User: The target is phenol hydroxylase from Alphaproteobacteria: MIDEYDPYDRTLDIPDGRNCARVMGVKRNFFVEFEFVAGDPTLTVELVLPIAAFSEFCTVNDVLMLDSTSEEAHKDYEVLCREHGIVPGRPDELLAR

The starting minibinder is: MRIRIFVYDEDELEKMEELLEEFEEEVKENPDEPVVLLIIKGDFGDPEYGKRLLRIILSLLKQ

Predicted complex (target, then binder):
């Protein structure tokens, strides 16, 4: 059995009690489409925000970045962040605490 | 029920209109799936916008 926390396991359950975001993709080379989890894995909503607004929303609400829904979504998100001078969050950084 | 929230700044209206057209086509392709669409005008210069948005989301999900 793996200990409570395994930083190499990207399939870990969504942490209970945390706001979380899972990037689903990029739209119009400007918007981030993501699934937002509001403290409980069963309470989810889909949001579409401009990239700068997404970054600020995640910062002010202490949002934990989950793995994106696909490699393509993650790559598109990273490219968009780079184009706008925004540092993308990484799940590994949040789990390393 | 599926809830989809779009937030835009007035300067980005044309991009938002194009995105909504894509979403409308997506809805037509899935007519059996009920959808609630929210379109919120954001004031991204307001430091409180992110907290206000979270409160709206929680109200929708917990009500």
């Amino acid at each position: 059995m793996i200990d409570e926390y395994d930083p190499y396991d990207r399939t870990l359950d969504i942490p209970d009690g945390r706001n979380c975001a899972r990037v689903m993709g990029v739209k119009r080379n400007f918007f981030v489409e993501f699934e937002f989890v509001a403290g409980d894995p069963t309470l989810t909503v889909e949001l579409v925000l401009p990239i700068a607004a997404f970054s600020e929303f995640c910062t002010v609400n202490d949002v934990l970045m989950l793995d994106s829904t696909s490699e393509e979504a993650h790559k598109d998100y990273e490219v968009l962040c780079r184009e706008h001078g925004i540092v993308p969050g990484r799940p590994d950084e949040l789990l390393a605490r | 029920m599926r809830i989809r929230i779009f937030v835009y700044d007035e300067d980005e209206l044309e991009k938002m209109e194009e995105l909504l057209e894509e979403f409308e086509e997506e809805v037509k392709e899935n007519p059996d799936e009920p959808v609630v669409l929210l379109i919120i005008k954001g004031d991204f210069g307001d430091p409180e916008y992110g907290k206000r948005l979270l409160r709206i989301i929680l109200s929708l999900l917990k009500q």

Advisor: All structures and binding effects here are computed predictions, not measurements.

User: Does Phe6Leu+Lys15Leu push the binder's affinity up or down?

Advisor: Up, by prediction, so both substitutions carry forward. On the binder's first strand, Leu6 rests against the target's Val48 as phenylalanine did. In its first helix, Leu15 inherits lysine's contacts with target Phe30 and Phe31. An uncharged, hydrophobic side chain plausibly suits those rings better, though neither substitution is tested alone. Elsewhere, binder Ile5 replaces Leu53 against target Leu47, and binder Met16 leaves target Phe31.

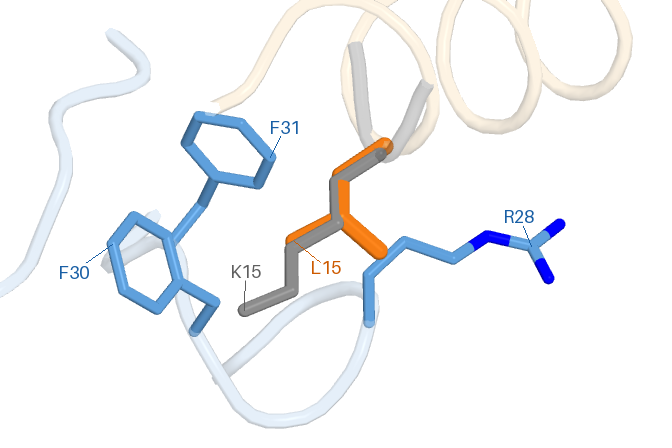
Lys15Leu is shown with the old side chain in gray, the new one in orange, and target Arg28, Phe30 and Phe31 in blue. Each close-up shows one of several predicted models, with close polar atoms joined by dashes; the description keeps to bonds found in a majority of the models.

User: Briefly: Asp9Pro+Glu12Asn and binding?

Advisor: The pair is predicted to impair it and is dropped. In the binder loop before the first helix, Pro9 reaches target Phe30 and Phe31, whereas aspartate had no lasting partner, but position 12 loses its hold on Phe30. Proline may restrict the loop in a way that costs more than its new contacts return.

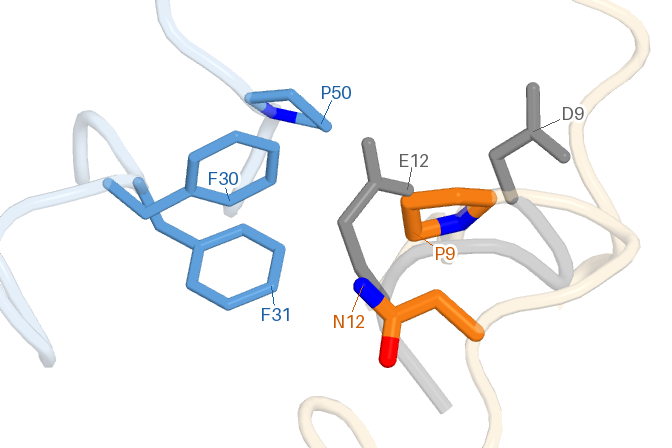
Asp9Pro+Glu12Asn appears beside target Phe30, Phe31 and Pro50.

User: Is Leu19Asp+Phe23Leu+Phe44Met likely to strengthen binding?

Advisor: No, it is expected to weaken it, and the binder sits differently. In the first helix, Asp19 loses leucine's contacts with target Lys27 and Phe31, while Leu23 gives up target Val48 and only grazes Phe31. Loop residue 44 lets go of target Pro50 and Ala53. A charge on a hydrophobic face is a plausible cause, but any of these losses could contribute. None of the substitutions is kept.

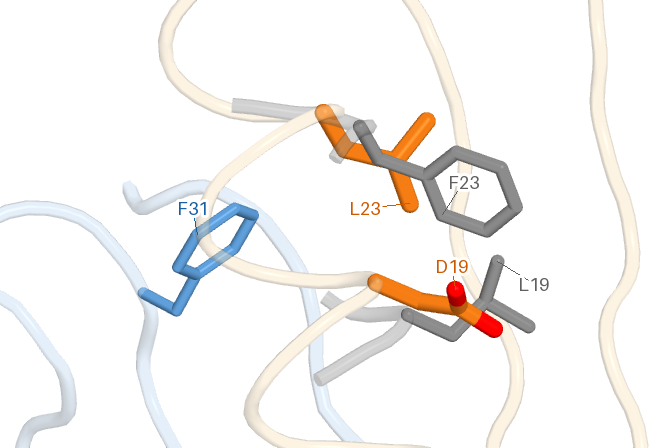
Leu19Asp+Phe23Leu is shown near target Phe31, with the old binder laid onto the new pose.

User: Can you tell me whether Glu12Asn+Glu17Arg damages the interface?

Advisor: Predicted binding holds, without a gain, so the best design so far stands. Binder Asn12 lies against target Phe30 as glutamate did, and position 17 in the first helix has no lasting target contact with either charge. This suggests that Pro9 was the more troublesome half of the earlier loop pair.

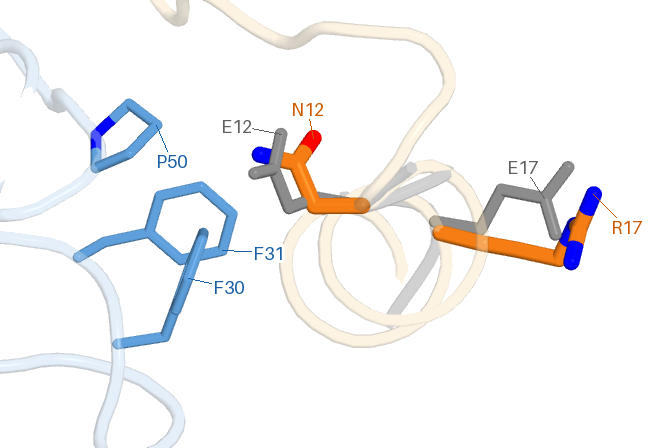
Glu12Asn+Glu17Arg is drawn with target Phe30, Phe31 and Pro50.

User: Would Leu6Asp+Glu22Pro bind better or worse than the best design so far?

Advisor: Far worse, by prediction, and it is discarded. Beforehand, binder Leu6 covers target Val48, and binder Glu22 forms salt bridges with target Lys27 and Arg28. The variant cannot be placed reliably, so its contacts are unknown. Aspartate is probably a poor neighbor for valine, and proline removes the charge while potentially breaking the helix.

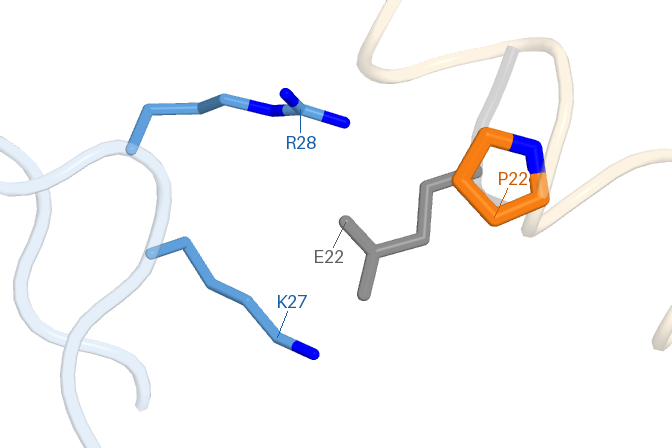
Glu22Pro is overlaid on the earlier design's pose beside target Lys27 and Arg28.

User: Rank Leu19Val+Leu61Ala against the best design so far: which binds more strongly?

Advisor: Neither; they look equivalent in the predictions, and the pair is not adopted. Binder Val19 preserves the contacts with target Lys27 and Phe31, so a smaller hydrophobic residue seems adequate there. Near the end of the second helix, Ala61 just brushes target Leu43, where leucine met Leu43 and Thr44, with no evident net cost.

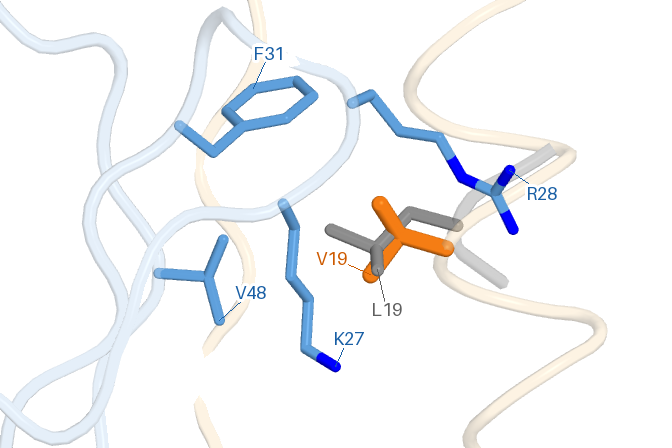
Leu19Val appears among target Lys27, Arg28, Phe31 and Val48.

User: In your opinion, does Leu54Gly+Ile57Val move affinity up or down?

Advisor: Neither direction, as modelled, so nothing carries forward. Both substitutions shrink side chains on the binder's second helix. Leu54 lay against target Phe36 and Asn61, while glycine only skims Phe57 and Asn61. Binder Val57 keeps target Phe36 and Leu47 but loses Phe57. The contacts don't explain why this lost packing is tolerated.

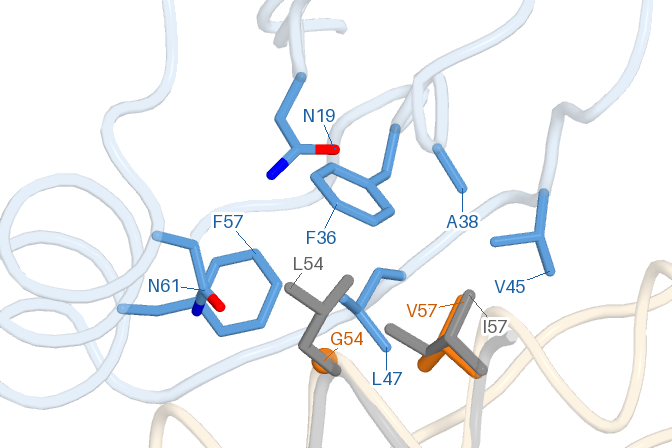
Leu54Gly+Ile57Val is shown with target residues including Phe36, Leu47, Phe57 and Asn61.

User: In short, what does Pro47Leu+Leu54Ile do to binding?

Advisor: It greatly impairs predicted binding and is set aside. In the binder's loop, Leu47 reaches target Glu56 and Val60, where proline had no regular partner. Binder Ile54 retains target Phe36 but loses Asn61. Since glycine was tolerated at 54, lost packing alone is an unlikely explanation. The loop may need proline's rigidity, or the branched isoleucine may fit awkwardly.

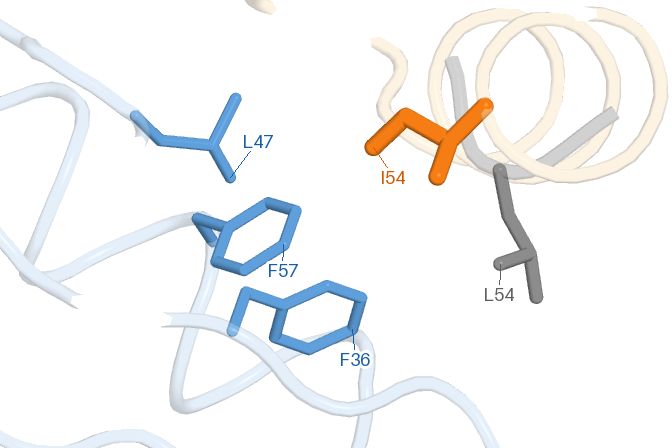
Leu54Ile is drawn near target Phe36, Leu47 and Phe57, with the old binder laid onto the new pose.

User: Is Ile5Tyr+Pro47Val likely to tighten binding?

Advisor: No, computed binding is far weaker, and the design is dropped. Binder Ile5 sits against target Val45 and Leu47, and its backbone hydrogen-bonds to target Glu46 and Val48, pairing the two strands. No dependable bound structure emerges for the variant. A bulky tyrosine could crowd that pairing, although the binder also loses Pro47 again, which may shape its loop without touching the target.

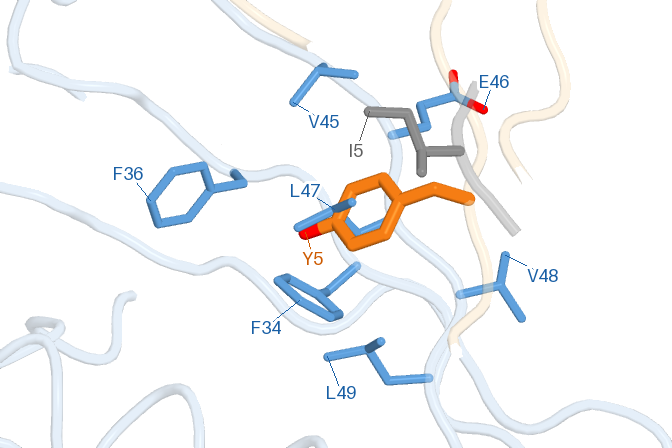
Ile5Tyr is overlaid on the earlier design's pose near target Phe34, Phe36 and Val45 through Leu49.

User: Would you be able to tell me whether Phe44Leu+Gly50Pro damages the interface?

Advisor: It is predicted to benefit binding, and this becomes the best design so far. Binder Leu44 keeps the loop's contacts with target Pro50 and Ala53. The binder's own Pro50 retains glycine's backbone hydrogen bond to target Asn61 and adds packing against Glu56 and Val60. Binder Lys51 also reaches target Val60, and binder Glu12 meets target Pro50. Proline may fill space and steady the start of the second helix, though the credit belongs to the pair.

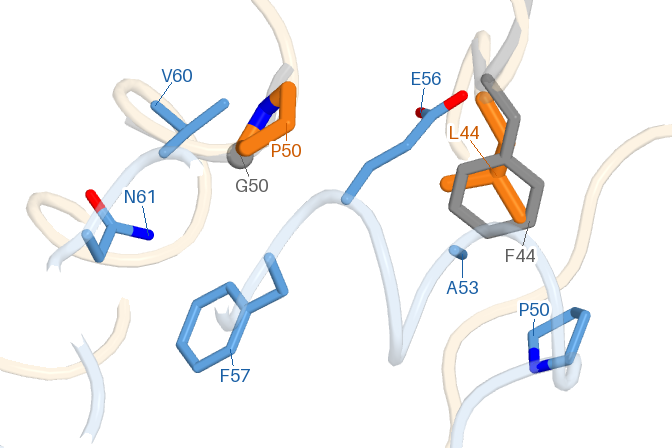
Phe44Leu+Gly50Pro appears with target Pro50, Ala53, Glu56, Phe57, Val60 and Asn61.

User: Would the Val7Phe+Leu54Glu variant bind better or worse than that design?

Advisor: Much worse, according to the prediction, so it is not kept. Binder Val7 makes a backbone hydrogen bond to target Val48 and touches Leu49, while binder Leu54 meets target Phe36 and Asn61. Where the variant sits is uncertain. Phenylalanine may be too large for the strand position, and glutamate may be costly to bury beside an aromatic ring.

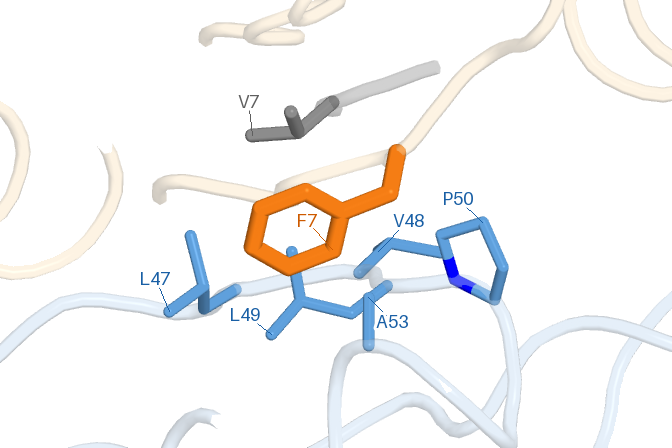
Val7Phe is overlaid on the earlier design's pose beside target Leu47 through Pro50 and Ala53.

User: Rank Glu12Asn+Leu19Val against the best design so far.

Advisor: The variant is predicted to bind more strongly, and both substitutions carry forward. Binder position 12 keeps target Phe30 and trades Pro50 for Phe31. Binder Val19 keeps target Lys27 and Phe31 but loses Arg28. Nearby, binder Met16 and Phe23 gain contacts with target Phe31 and Lys27, respectively, while binder Leu6 leaves Phe31 and binder Glu26 loses its salt bridge to Lys27. Each substitution appeared earlier in a neutral pair, so the benefit may depend on their combination or on the updated binder.

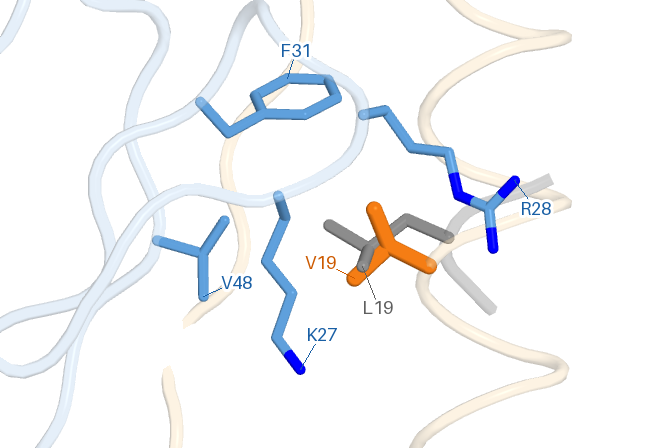
Leu19Val is shown against target Lys27, Arg28, Phe31 and Val48.

User: Does Pro34Lys+Leu61Ala push affinity up or down?

Advisor: Down, as computed, so the pair is left behind. Binder loop position 34 has no lasting target contact either way, and Ala61 still touches target Leu43. Binder Tyr49 even gains packing and a hydrogen bond with target Ala53, and binder Pro50 reaches target Phe57. These contacts don't explain the decline. As Ala61 was tolerated earlier, losing the loop's proline may matter.

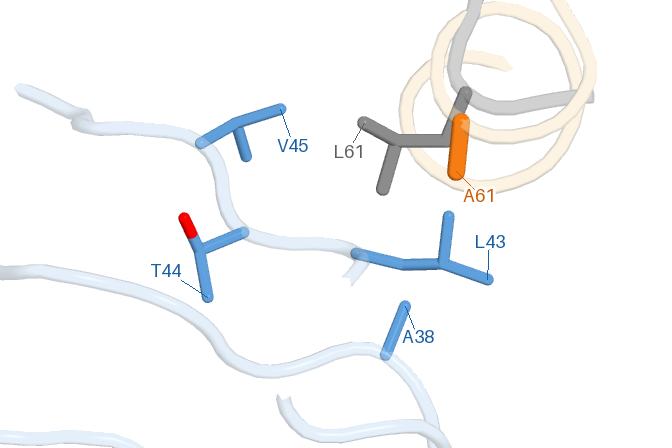
Leu61Ala appears beside target Ala38, Leu43, Thr44 and Val45.

User: Briefly: Arg2Asp+Arg4Pro+Ile5Met and binding?

Advisor: Modelled binding is severely impaired, and the design is discarded. Binder Arg2 and Arg4 form salt bridges with target Glu46, next to the strand pairing at binder Ile5. The variant has no trustworthy placement. Aspartate could repel Glu46, proline could distort the strand because it lacks a backbone hydrogen-bond donor, and methionine favors strands less than isoleucine does. Their effects cannot be separated.

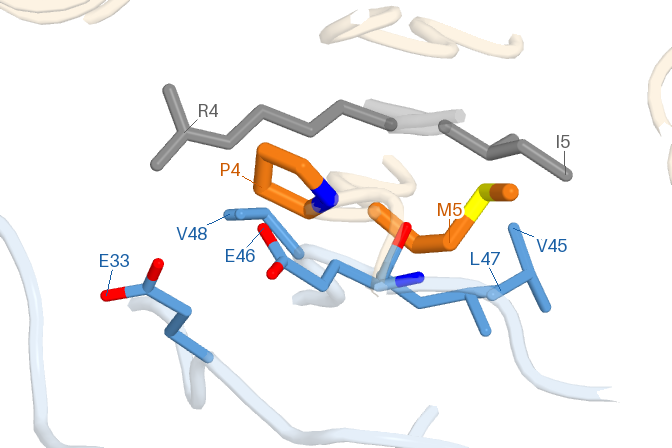
Arg4Pro+Ile5Met is overlaid on the earlier design's pose near target Glu33 and Val45 through Val48.

User: Is Phe23Met+Glu48Gly likely to strengthen binding?

Advisor: No, it is expected to weaken it, so neither substitution stays. Binder Met23 loses the ring's contacts with target Lys27 and Val48, and binder Met16 slips off target Phe31. Binder position 48 has no regular partner before or after, but glycine could loosen the second helix. Lost packing and added flexibility are both plausible causes.

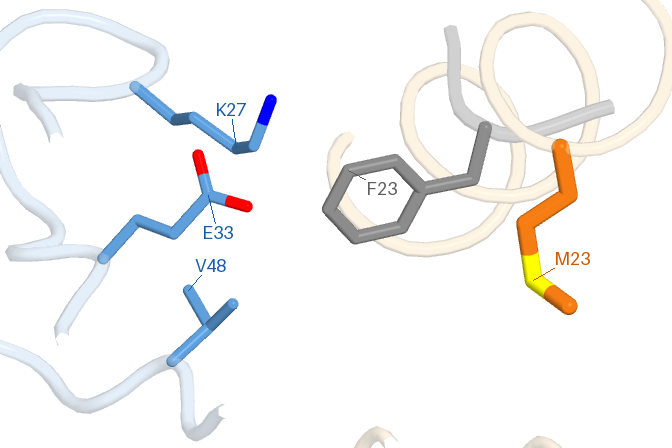
Phe23Met is drawn with target Lys27, Glu33 and Val48.

User: Does Ile5Phe+Leu61Lys damage the interface?

Advisor: Yes, predicted binding suffers badly, and the pair is dropped. Binder Phe5 keeps isoleucine's packing and backbone bonds, and Lys61 still meets target Leu43. However, binder Arg2 loses its salt bridge to target Glu46, Val7 its backbone bond to target Val48, and Asn12 its contact with target Phe30. New packing by binder Leu15, Pro50 and Leu53 does not compensate. The larger ring may pry at the strand's ends, though lysine beside a hydrophobic residue could also contribute.

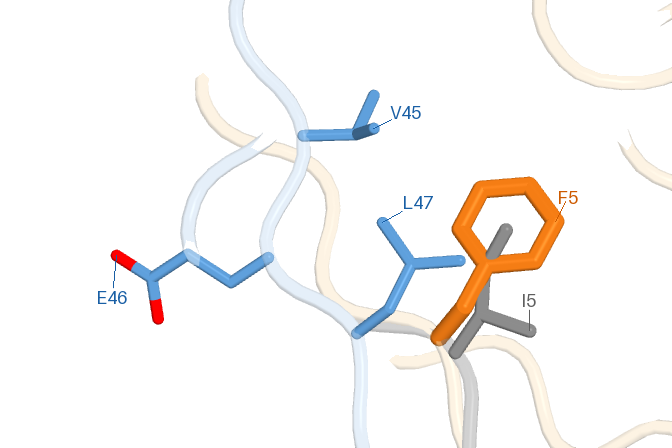
Ile5Phe appears against target Val45, Glu46 and Leu47.

User: Would Met1Ser+Glu17Arg+Lys62Asn bind better or worse than the best design so far?

Advisor: Better, by prediction, and all three substitutions are kept. They lie at the binder's amino terminus, in its first helix and at the end of its second. None engages the target consistently before or after, so contacts don't explain the gain. An indirect effect on the binder's fold or surface charge is possible.

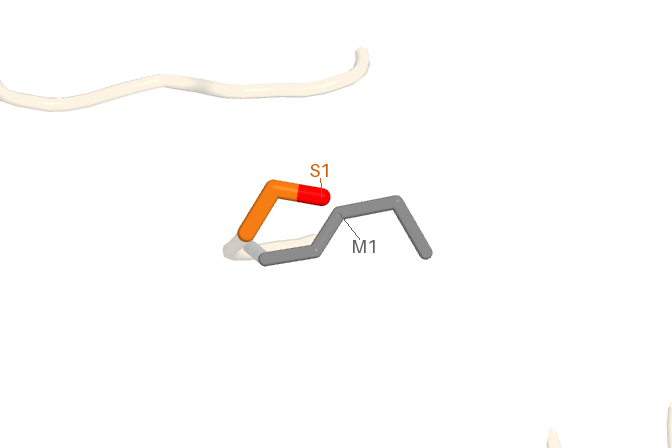
Met1Ser is shown with no target residue close enough to draw.

User: Rank Glu18Leu+Phe23Met against that design: which binds more strongly?

Advisor: Neither; their predicted binding is similar, so the pair is not adopted. In the binder's first helix, Leu18 still touches target Arg28 but forfeits the salt bridge, while Met23 keeps target Val48 and loses Lys27 and Glu33. Target Lys27 switches its salt bridge from binder Glu22 to Glu26 and lies near the like-charged binder Arg4. Binder Leu6 replaces Met16 against target Phe31. These exchanges may balance out, and Met23 alone now seems less likely to explain the earlier decline with Gly48.

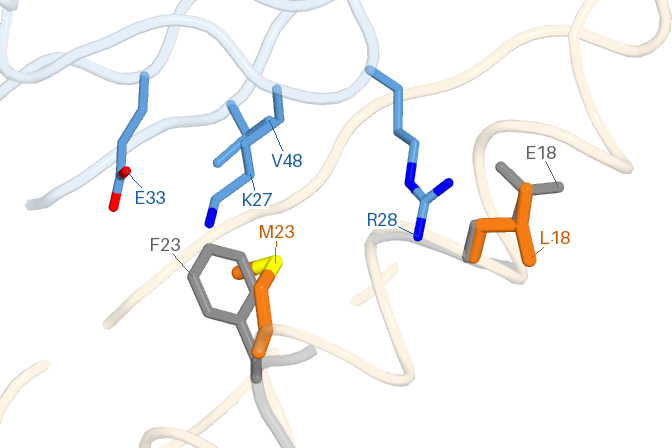
Glu18Leu+Phe23Met is drawn with target Lys27, Arg28, Glu33 and Val48.

User: Which design is best overall?

Advisor: The one carrying Met1Ser+Phe6Leu+Glu12Asn+Lys15Leu+Glu17Arg+Leu19Val+Phe44Leu+Gly50Pro+Lys62Asn. It is predicted to bind far better than the starting design, with a confidently modelled interface.

Its sequence is: SRIRILVYDEDNLELMREVLEEFEEEVKENPDEPVVLLIIKGDLGDPEYPKRLLRIILSLLNQ

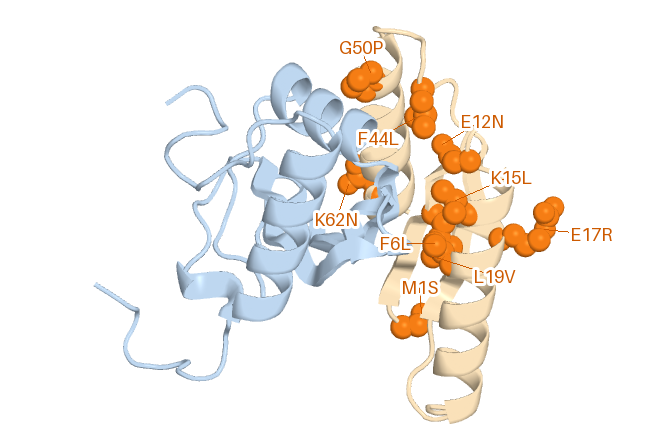
The whole final complex shows the target in pale blue, the binder in pale orange and the side chains that differ from the start as orange spheres.

User: What does this target want from a binder?

Advisor: The predictions favor a binder strand that pairs with the backbone of target Glu46 and Val48. It carries the aliphatic Ile3, Ile5, Leu6 and Val7, with Arg2 and Arg4 offering positive charge to target Glu46 and Glu33.

Around the first helix, they favor uncharged Asn12, Leu15, Met16 and Val19 against the patch formed by target Phe30 and Phe31, a sizeable hydrophobic residue at 23, and acidic partners for target Lys27 and Arg28, though binder Glu18 appears replaceable. On the other side, binder Leu44 and Pro50 cover the target's helix, while hydrophobic residues at 53, 54, 57 and 61 meet the surface around target Phe36, Leu43, Leu47 and Phe57. Binder positions 54, 57 and 61 tolerate smaller residues in some combinations.

The predictions disfavor designs with aromatic residues at binder positions 5 or 7, acidic residues at 2, 6, 19 or 54, proline at 4, 9 or 22, or replacement of the loop prolines at 34 and 47. Each of these warnings comes from substitutions made together, so none fixes the blame on a single residue.